# Tuning a minibinder against a ribosomal protein acetyltransferase

The binder covers a long stretch of the target's surface: an exposed β-strand edge, the groove between that strand and a helix, and a hydrophobic patch bordered by charged side chains and loops. The target is [ribosomal protein bS18]-alanine N-acetyltransferase from an Oscillospiraceae bacterium.

Target sequence: MHSNHIEALARLEEECFSEPWSFESLANELYNPIAVFYVAEFDGEVCGYAGMHHIVDECYVTNIAVTKKHRRKGVATHLLKKLIAYAKEHDCSLITLEVRKSNTAAIGFYESNGFETEGERRDFYRNPTENALIMTLRF

Starting minibinder, 94 residues: MKIIPAKRPRAKFSDKLRRVKKIFKKAEREYLAGRFRDEEEVLLYVVDEIREVGIEDLSDHEMEIVSGMFLFFGRRNNLDEKAVRKFLRKLLEN

This is the structural model for those sequences.
Amino acid sequence: MHSNHIEALARLEEECFSEPWSFESLANELYNPIAVFYVAEFDGEVCGYAGMHHIVDECYVTNIAVTKKHRRKGVATHLLKKLIAYAKEHDCSLITLEVRKSNTAAIGFYESNGFETEGERRDFYRNPTENALIMTLRF
Amino acid sequence: MKIIPAKRPRAKFSDKLRRVKKIFKKAEREYLAGRFRDEEEVLLYVVDEIREVGIEDLSDHEMEIVSGMFLFFGRRNNLDEKAVRKFLRKLLEN
Repeated sequence: MHSNHIEALARLEEECFSEPWSFESLANELYNPIAVFYVAEFDGEVCGYAGMHHIVDECYVTNIAVTKKHRRKGVATHLLKKLIAYAKEHDCSLITLEVRKSNTAAIGFYESNGFETEGERRDFYRNPTENALIMTLRF
Repeated sequence: MKIIPAKRPRAKFSDKLRRVKKIFKKAEREYLAGRFRDEEEVLLYVVDEIREVGIEDLSDHEMEIVSGMFLFFGRRNNLDEKAVRKFLRKLLEN
């Protein structure tokens, strides 16, 4: 992967999140042997990405992000389906993630893709402080 | 639209690495159950348990996987990043 792709992902992170991953963190994830990434492009431009960690028989979603320009056009669904396909190909038993309890749009998105809430982590997020729901898709 | 896998090395999970994963899973369960006094106690527990697995013969690639798991454990459990890196350095130094 070119450094230009990491820069595009860093800009997307800054667009999408109040606590974005830095350029350095994204670069480190490129060389992380448990990291799995998919990039969505439209007309040669990065419009979204999804990442997770593959640890033996489980996958842990790190981020799914789509540019404001391309939201509500199925990009996130296609990216999530790639993560699910990867997990199935590698005989994983589940994919799991954390989401802000107040993020009803993301919760609905994951529920429509077969994820179920399995737990809650107190004060997991900052700025503002908020609980996380643990959402899991089991195969 | 076109979806492209970004560059990713494929991890291979030996029996030692599976044992390391089990250590992190147990540590997470016990930490969330309040069975460690603080972050440093759980991080020390993980270091000690991983050393008992016998990591001195792991390849550089396998040690990168252990390091990745360690950092992931810290982030997933909202542990202080400086403490996590301090204990990871202790593990890597033998």

All structures and outcomes here are computed predictions, plausible but untested by experiment. Each round makes one substitution in the current lead, the best binder so far.

## Round 1: I65V

Ile65, in the binder's third helix, rests against target Pro33. Shortening it to valine has essentially no predicted effect, and the starting design remains the current lead. Valine still reaches the proline, so the extra methyl group appears dispensable.

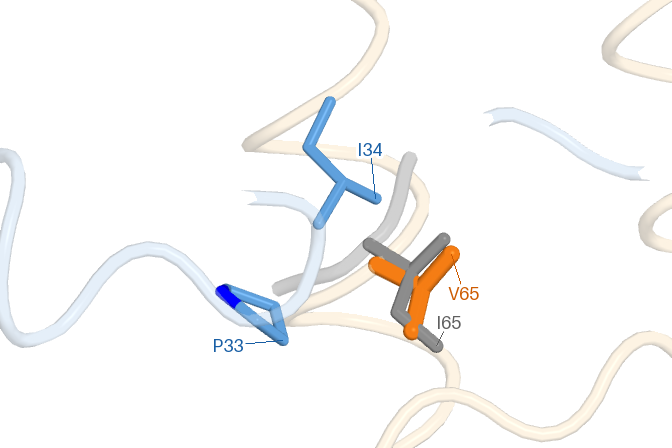
I65V beside target Pro33 and Ile34, with the old side chain gray, the new one orange and target residues blue. Only one of the repeated predictions is pictured each time, with dashes for its possible hydrogen bonds; only those that persist from model to model count as bonds in the text.

## Round 2: F13A

Phe13 extends from a binder loop onto target Ile34, His54, Ile55 and Val56. Alanine here is predicted to weaken binding and is dropped. It only grazes Val56, probably leaving this largely hydrophobic patch poorly covered.

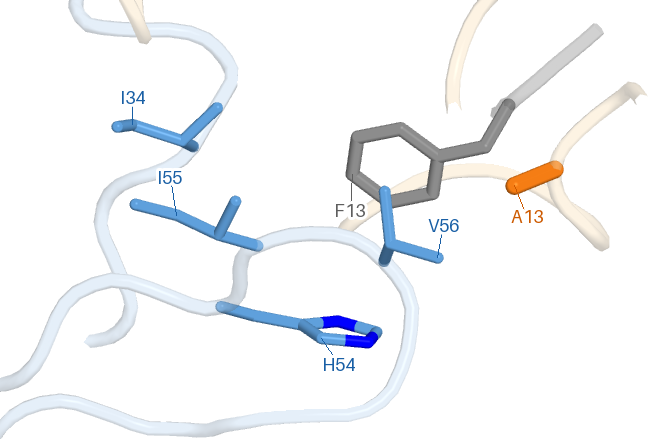
F13A with target Ile34, His54, Ile55 and Val56.

## Round 3: I65D

Aspartate replaces binder Ile65, the neighbor of target Pro33. The calculation disfavors the change, so isoleucine stays. The model cannot place this variant reliably, leaving no new contacts to interpret. Since valine is tolerated, the likely problem is a charge against the nonpolar proline ring.

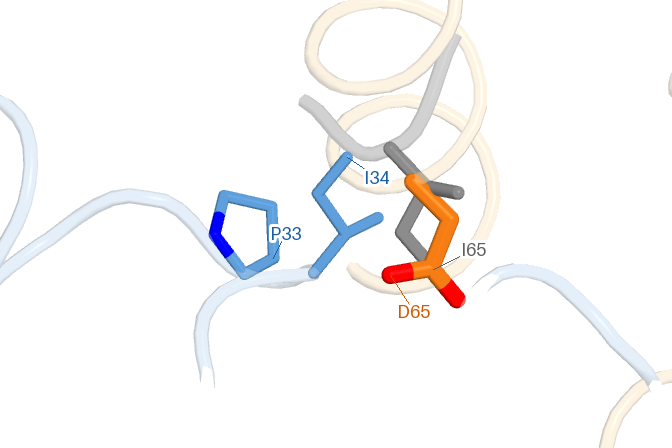
I65D near target Pro33 and Ile34.

## Round 4: K2A

Lys2, in the binder's first strand, shares a backbone hydrogen bond with target Glu41. Alanine leaves predicted binding about the same and is not adopted. The hydrogen bond persists, as expected for a contact that uses neither side chain.

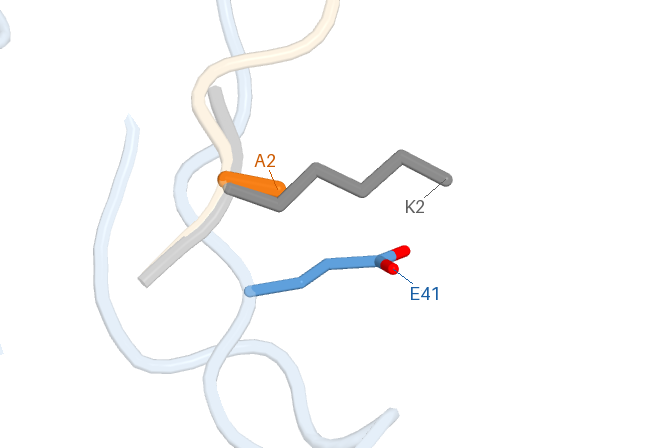
K2A opposite target Glu41.

## Round 5: K25P

Lys25, in the binder's first helix, forms a salt bridge with target Glu58. Proline is predicted to destabilize the complex severely and is rejected. No dependable bound arrangement emerges. Proline removes the positive charge and lacks the amide hydrogen a helix needs, so both may contribute; this round cannot separate them.

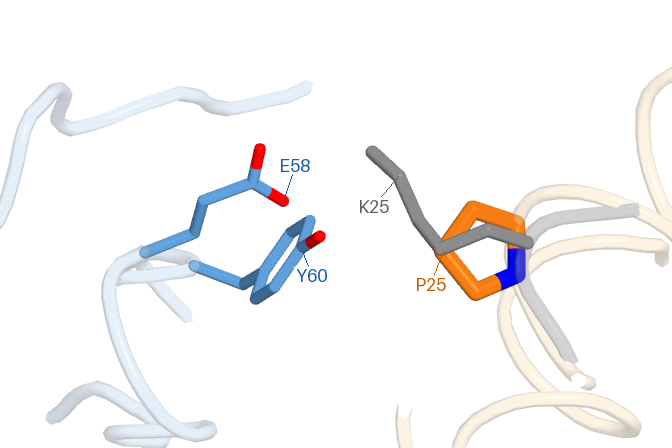
K25P laid onto the earlier design's pose, with target Glu58 and Tyr60.

## Round 6: K2R

Arginine takes the place of binder Lys2, whose backbone pairs with target Glu41. The predicted effect is neutral, and the current lead stands. The backbone bond again survives. Elsewhere, binder Pro9 meets target Tyr86 while binder Phe13 leaves target Ile34, with no evident net benefit.

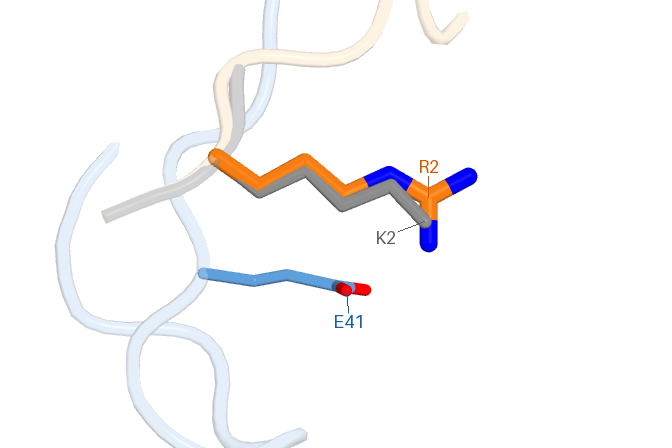
K2R opposite target Glu41.

## Round 7: A6L

Ala6, just past the binder's first strand, touches target Met1 and Phe37 and makes a backbone hydrogen bond with the latter. Leucine is predicted to strengthen binding, and this variant becomes the current lead.

Leu6 keeps the hydrogen bond and lies against target His5, Phe37 and Val39, although binder Phe13 loses touch with target Ile34. The larger side chain probably buries nonpolar surface beside the paired strands that alanine cannot reach.

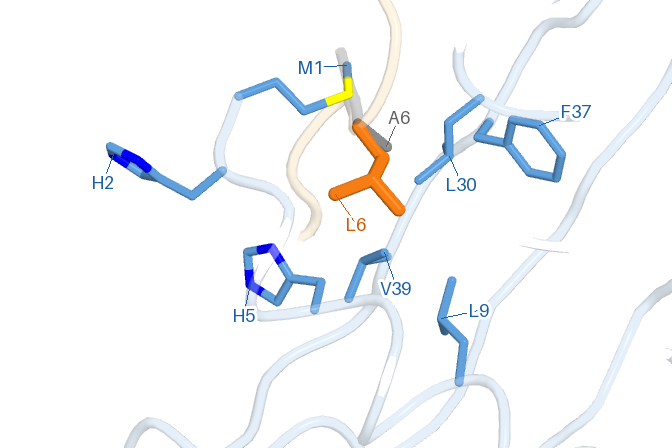
A6L among target residues including Met1, His5, Leu30, Phe37 and Val39.

## Round 8: E64K

This substitution reverses the charge of binder Glu64, a third-helix residue touching target Pro33. By the model, the variant is about as likely to bind, and it is set aside.

Lysine keeps the proline contact, which seems indifferent to the sign of this charge. Among other shifts, binder Arg75 gains a salt bridge with target Glu98, while binder Asn78 loses its hydrogen bond to the backbone of target Phe124. These may offset one another.

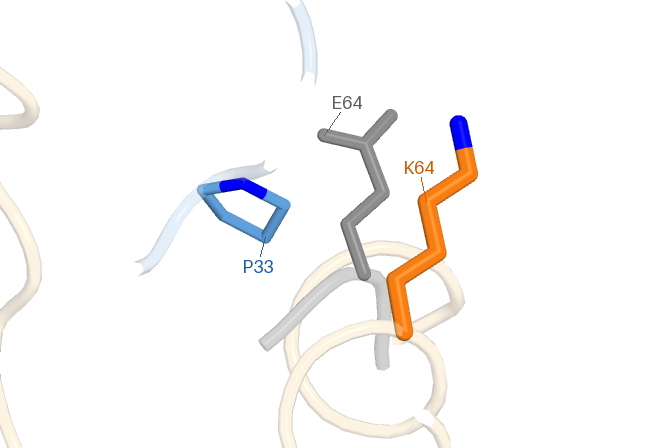
E64K beside target Pro33.

## Round 9: F13Q

Binder Phe13, now covering target His54, Ile55 and Val56, becomes glutamine. The predicted effect is negative, so phenylalanine is retained.

Gln13 hydrogen-bonds to the backbone of target His54 and Val56 but loses Ile55. New contacts elsewhere, including binder Asn78 with target Asp123 and Phe124, do not compensate. Together with the alanine result, this suggests that hydrophobic bulk matters more here than added hydrogen bonds.

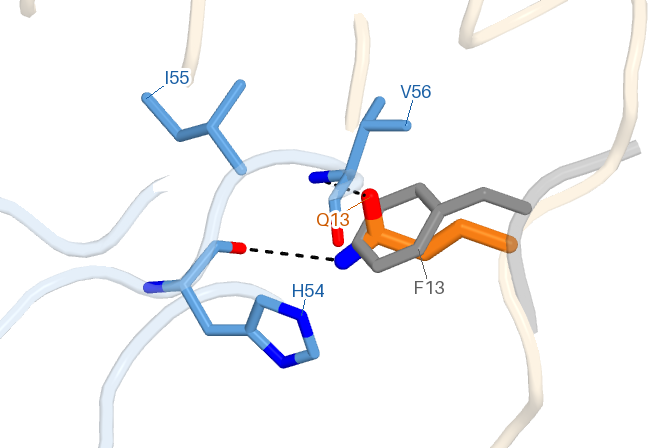
F13Q with target His54, Ile55 and Val56.

## Round 10: F72S

Phe72, in the binder's third helix, lies on the target's strand residues His53, Ile55 and Tyr60. Serine is strongly favored by the calculation and joins A6L in the current lead.

Ser72 touches and hydrogen-bonds to target His53. Binder Arg75 now reaches target Thr62, and binder Asn78 meets target Phe124. Binder Arg76 gives up its salt bridge with target Glu98 but also escapes the like charge of target Arg121. A small polar residue may suit the histidine and let the helix settle better, though the contribution of each change is unresolved.

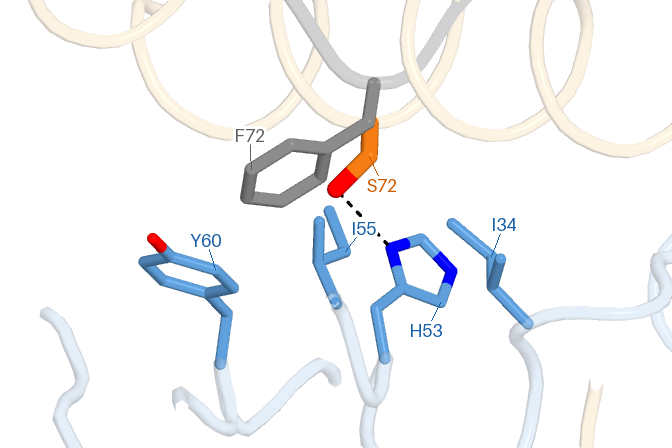
F72S with target Ile34, His53, Ile55 and Tyr60.

## Round 11: K2G

Glycine removes the side chain of binder Lys2, the backbone partner of target Glu41. Predicted binding hardly moves, and lysine stays. The hydrogen bond holds, as with alanine and arginine, suggesting that this position contributes through its main chain.

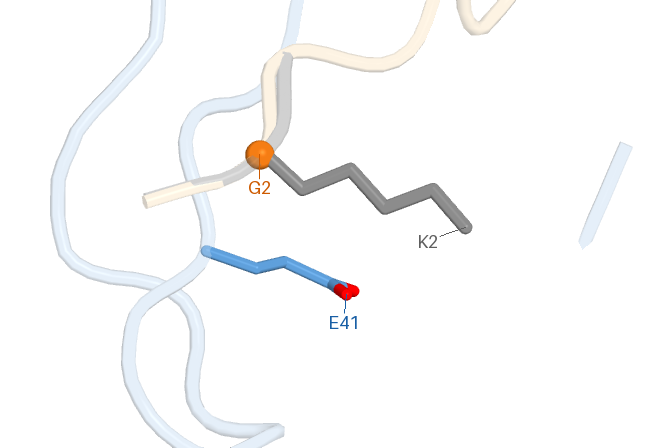
K2G opposite target Glu41.

## Round 12: I3L

Binder Ile3 occupies the groove lined by target Tyr38, Ala40, His78, Leu79 and Lys82. Leucine is neither favored nor disfavored by the calculation and is not carried forward. It loses Tyr38 but keeps the rest, so a similar hydrophobic volume seems sufficient.

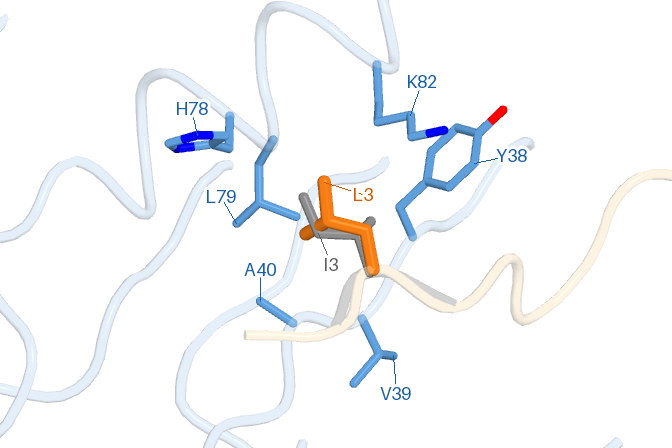
I3L among target Tyr38, Ala40, His78, Leu79 and Lys82.

## Round 13: L32W

Leu32, in the binder's first helix, leans on target Arg121. Tryptophan is predicted to stabilize the complex and enters the current lead.

Trp32 contacts both Arg121 and Phe124 of the target. Binder Arg75 also gains a hydrogen bond to target Asn63, while the backbone of binder Arg76 loses one to target Arg121. A broad aromatic face is a good partner for arginine's flat, positive guanidinium group, which may explain the gain.

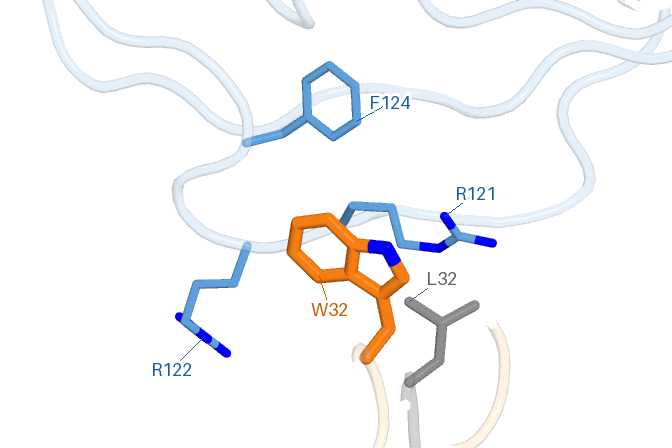
L32W beside target Arg121, Arg122 and Phe124.

## Round 14: W32Y

Tyrosine replaces binder Trp32, which spans target Arg121 and Phe124. The model finds binding about equally likely, so tryptophan remains. Tyr32 touches only the arginine, suggesting that an aromatic ring against Arg121 matters more than reaching Phe124.

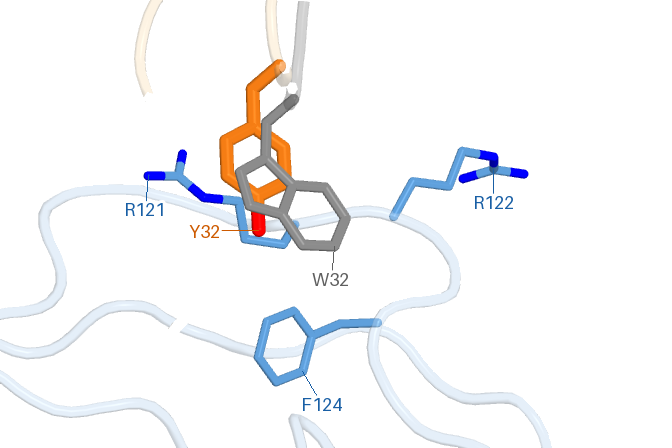
W32Y beside target Arg121, Arg122 and Phe124.

## Round 15: W32D

Aspartate replaces the ring of binder Trp32 next to target Arg121 and Phe124. This variant is less likely to bind, by the model, and is discarded.

Asp32 forms a salt bridge with target Arg121, but binder Glu28 loses its own bridge to that arginine. The design apparently trades one ion pair for another while surrendering aromatic packing. Restored contacts elsewhere, such as binder Phe13 with target Ile34, do not make up the difference.

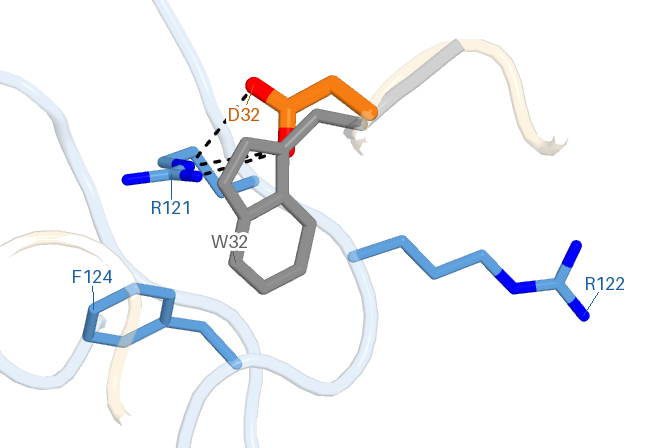
W32D beside target Arg121, Arg122 and Phe124.

## Round 16: I4V

Binder Ile4 pairs its backbone with target Val39 and rests against target Glu41. Valine makes no appreciable difference to predicted binding, and isoleucine is kept. The Glu41 contact disappears while the hydrogen bond remains, so strand pairing is probably the main contribution.

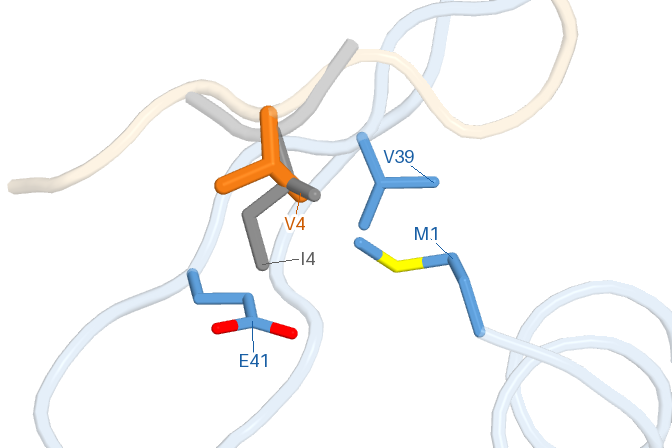
I4V with target Met1, Val39 and Glu41.

## Round 17: G68M

Gly68, in the binder's third helix, only brushes target Asn32 and Ile34. Methionine is predicted neither to strengthen nor to weaken binding, leaving the current lead unchanged. Met68 lies across target Asn32, Pro33 and Ile34; the contacts do not explain why this added packing brings no gain.

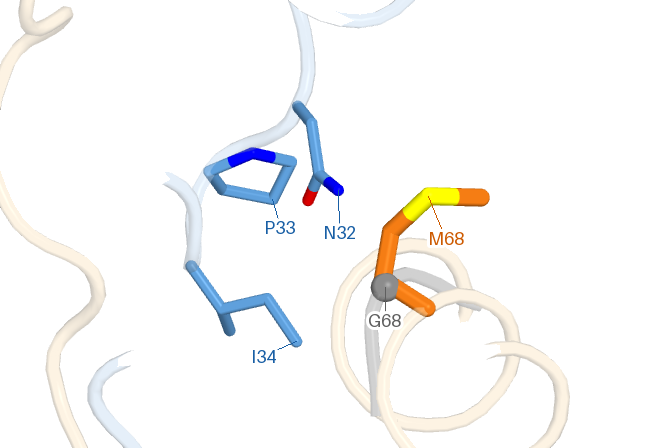
G68M beside target Asn32, Pro33 and Ile34.

## The resulting design

The best design overall is A6L+F72S+L32W. The calculation favors it by a large margin over the start, and its interface is predicted with confidence.

Final sequence: MKIIPLKRPRAKFSDKLRRVKKIFKKAEREYWAGRFRDEEEVLLYVVDEIREVGIEDLSDHEMEIVSGMFLSFGRRNNLDEKAVRKFLRKLLEN

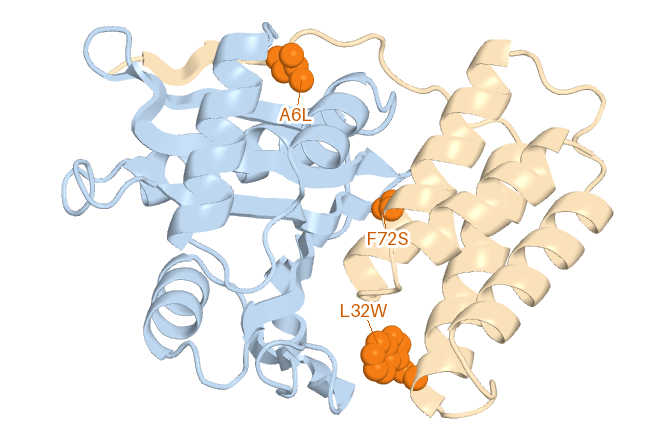
The final complex, with the target pale blue, the binder pale orange and the side chains of A6L+F72S+L32W as orange spheres.

## What this target wants from a binder

Along the target's strand edge, the predictions favor backbone pairing from binder positions 2, 4 and 6 to target Glu41, Val39 and Phe37. Position 2 accepts varied side chains, and position 4 takes isoleucine or valine. Position 3 fills the neighboring groove with isoleucine or leucine, while position 6 prefers leucine to alanine.

Around the hydrophobic patch, they favor phenylalanine at binder position 13 over target Ile55 and Val56, and isoleucine or valine at 65 against target Pro33. Opposite target His53, small, polar serine at binder position 72 is much preferred to phenylalanine.

At the charged border, they favor tryptophan or tyrosine at binder position 32 against target Arg121. The modelled interface also keeps salt bridges from binder Lys21 to target Asp57 and Glu58, from binder Lys25 to target Glu58, and from binder Glu28 to target Arg121, though no round isolates their value.

The predictions argue against proline at helical position 25, aspartate at 32 or 65, and alanine or glutamine at 13. A new hydrogen bond, salt bridge or packing contact does not by itself improve predicted binding, and has to be weighed against what it replaces.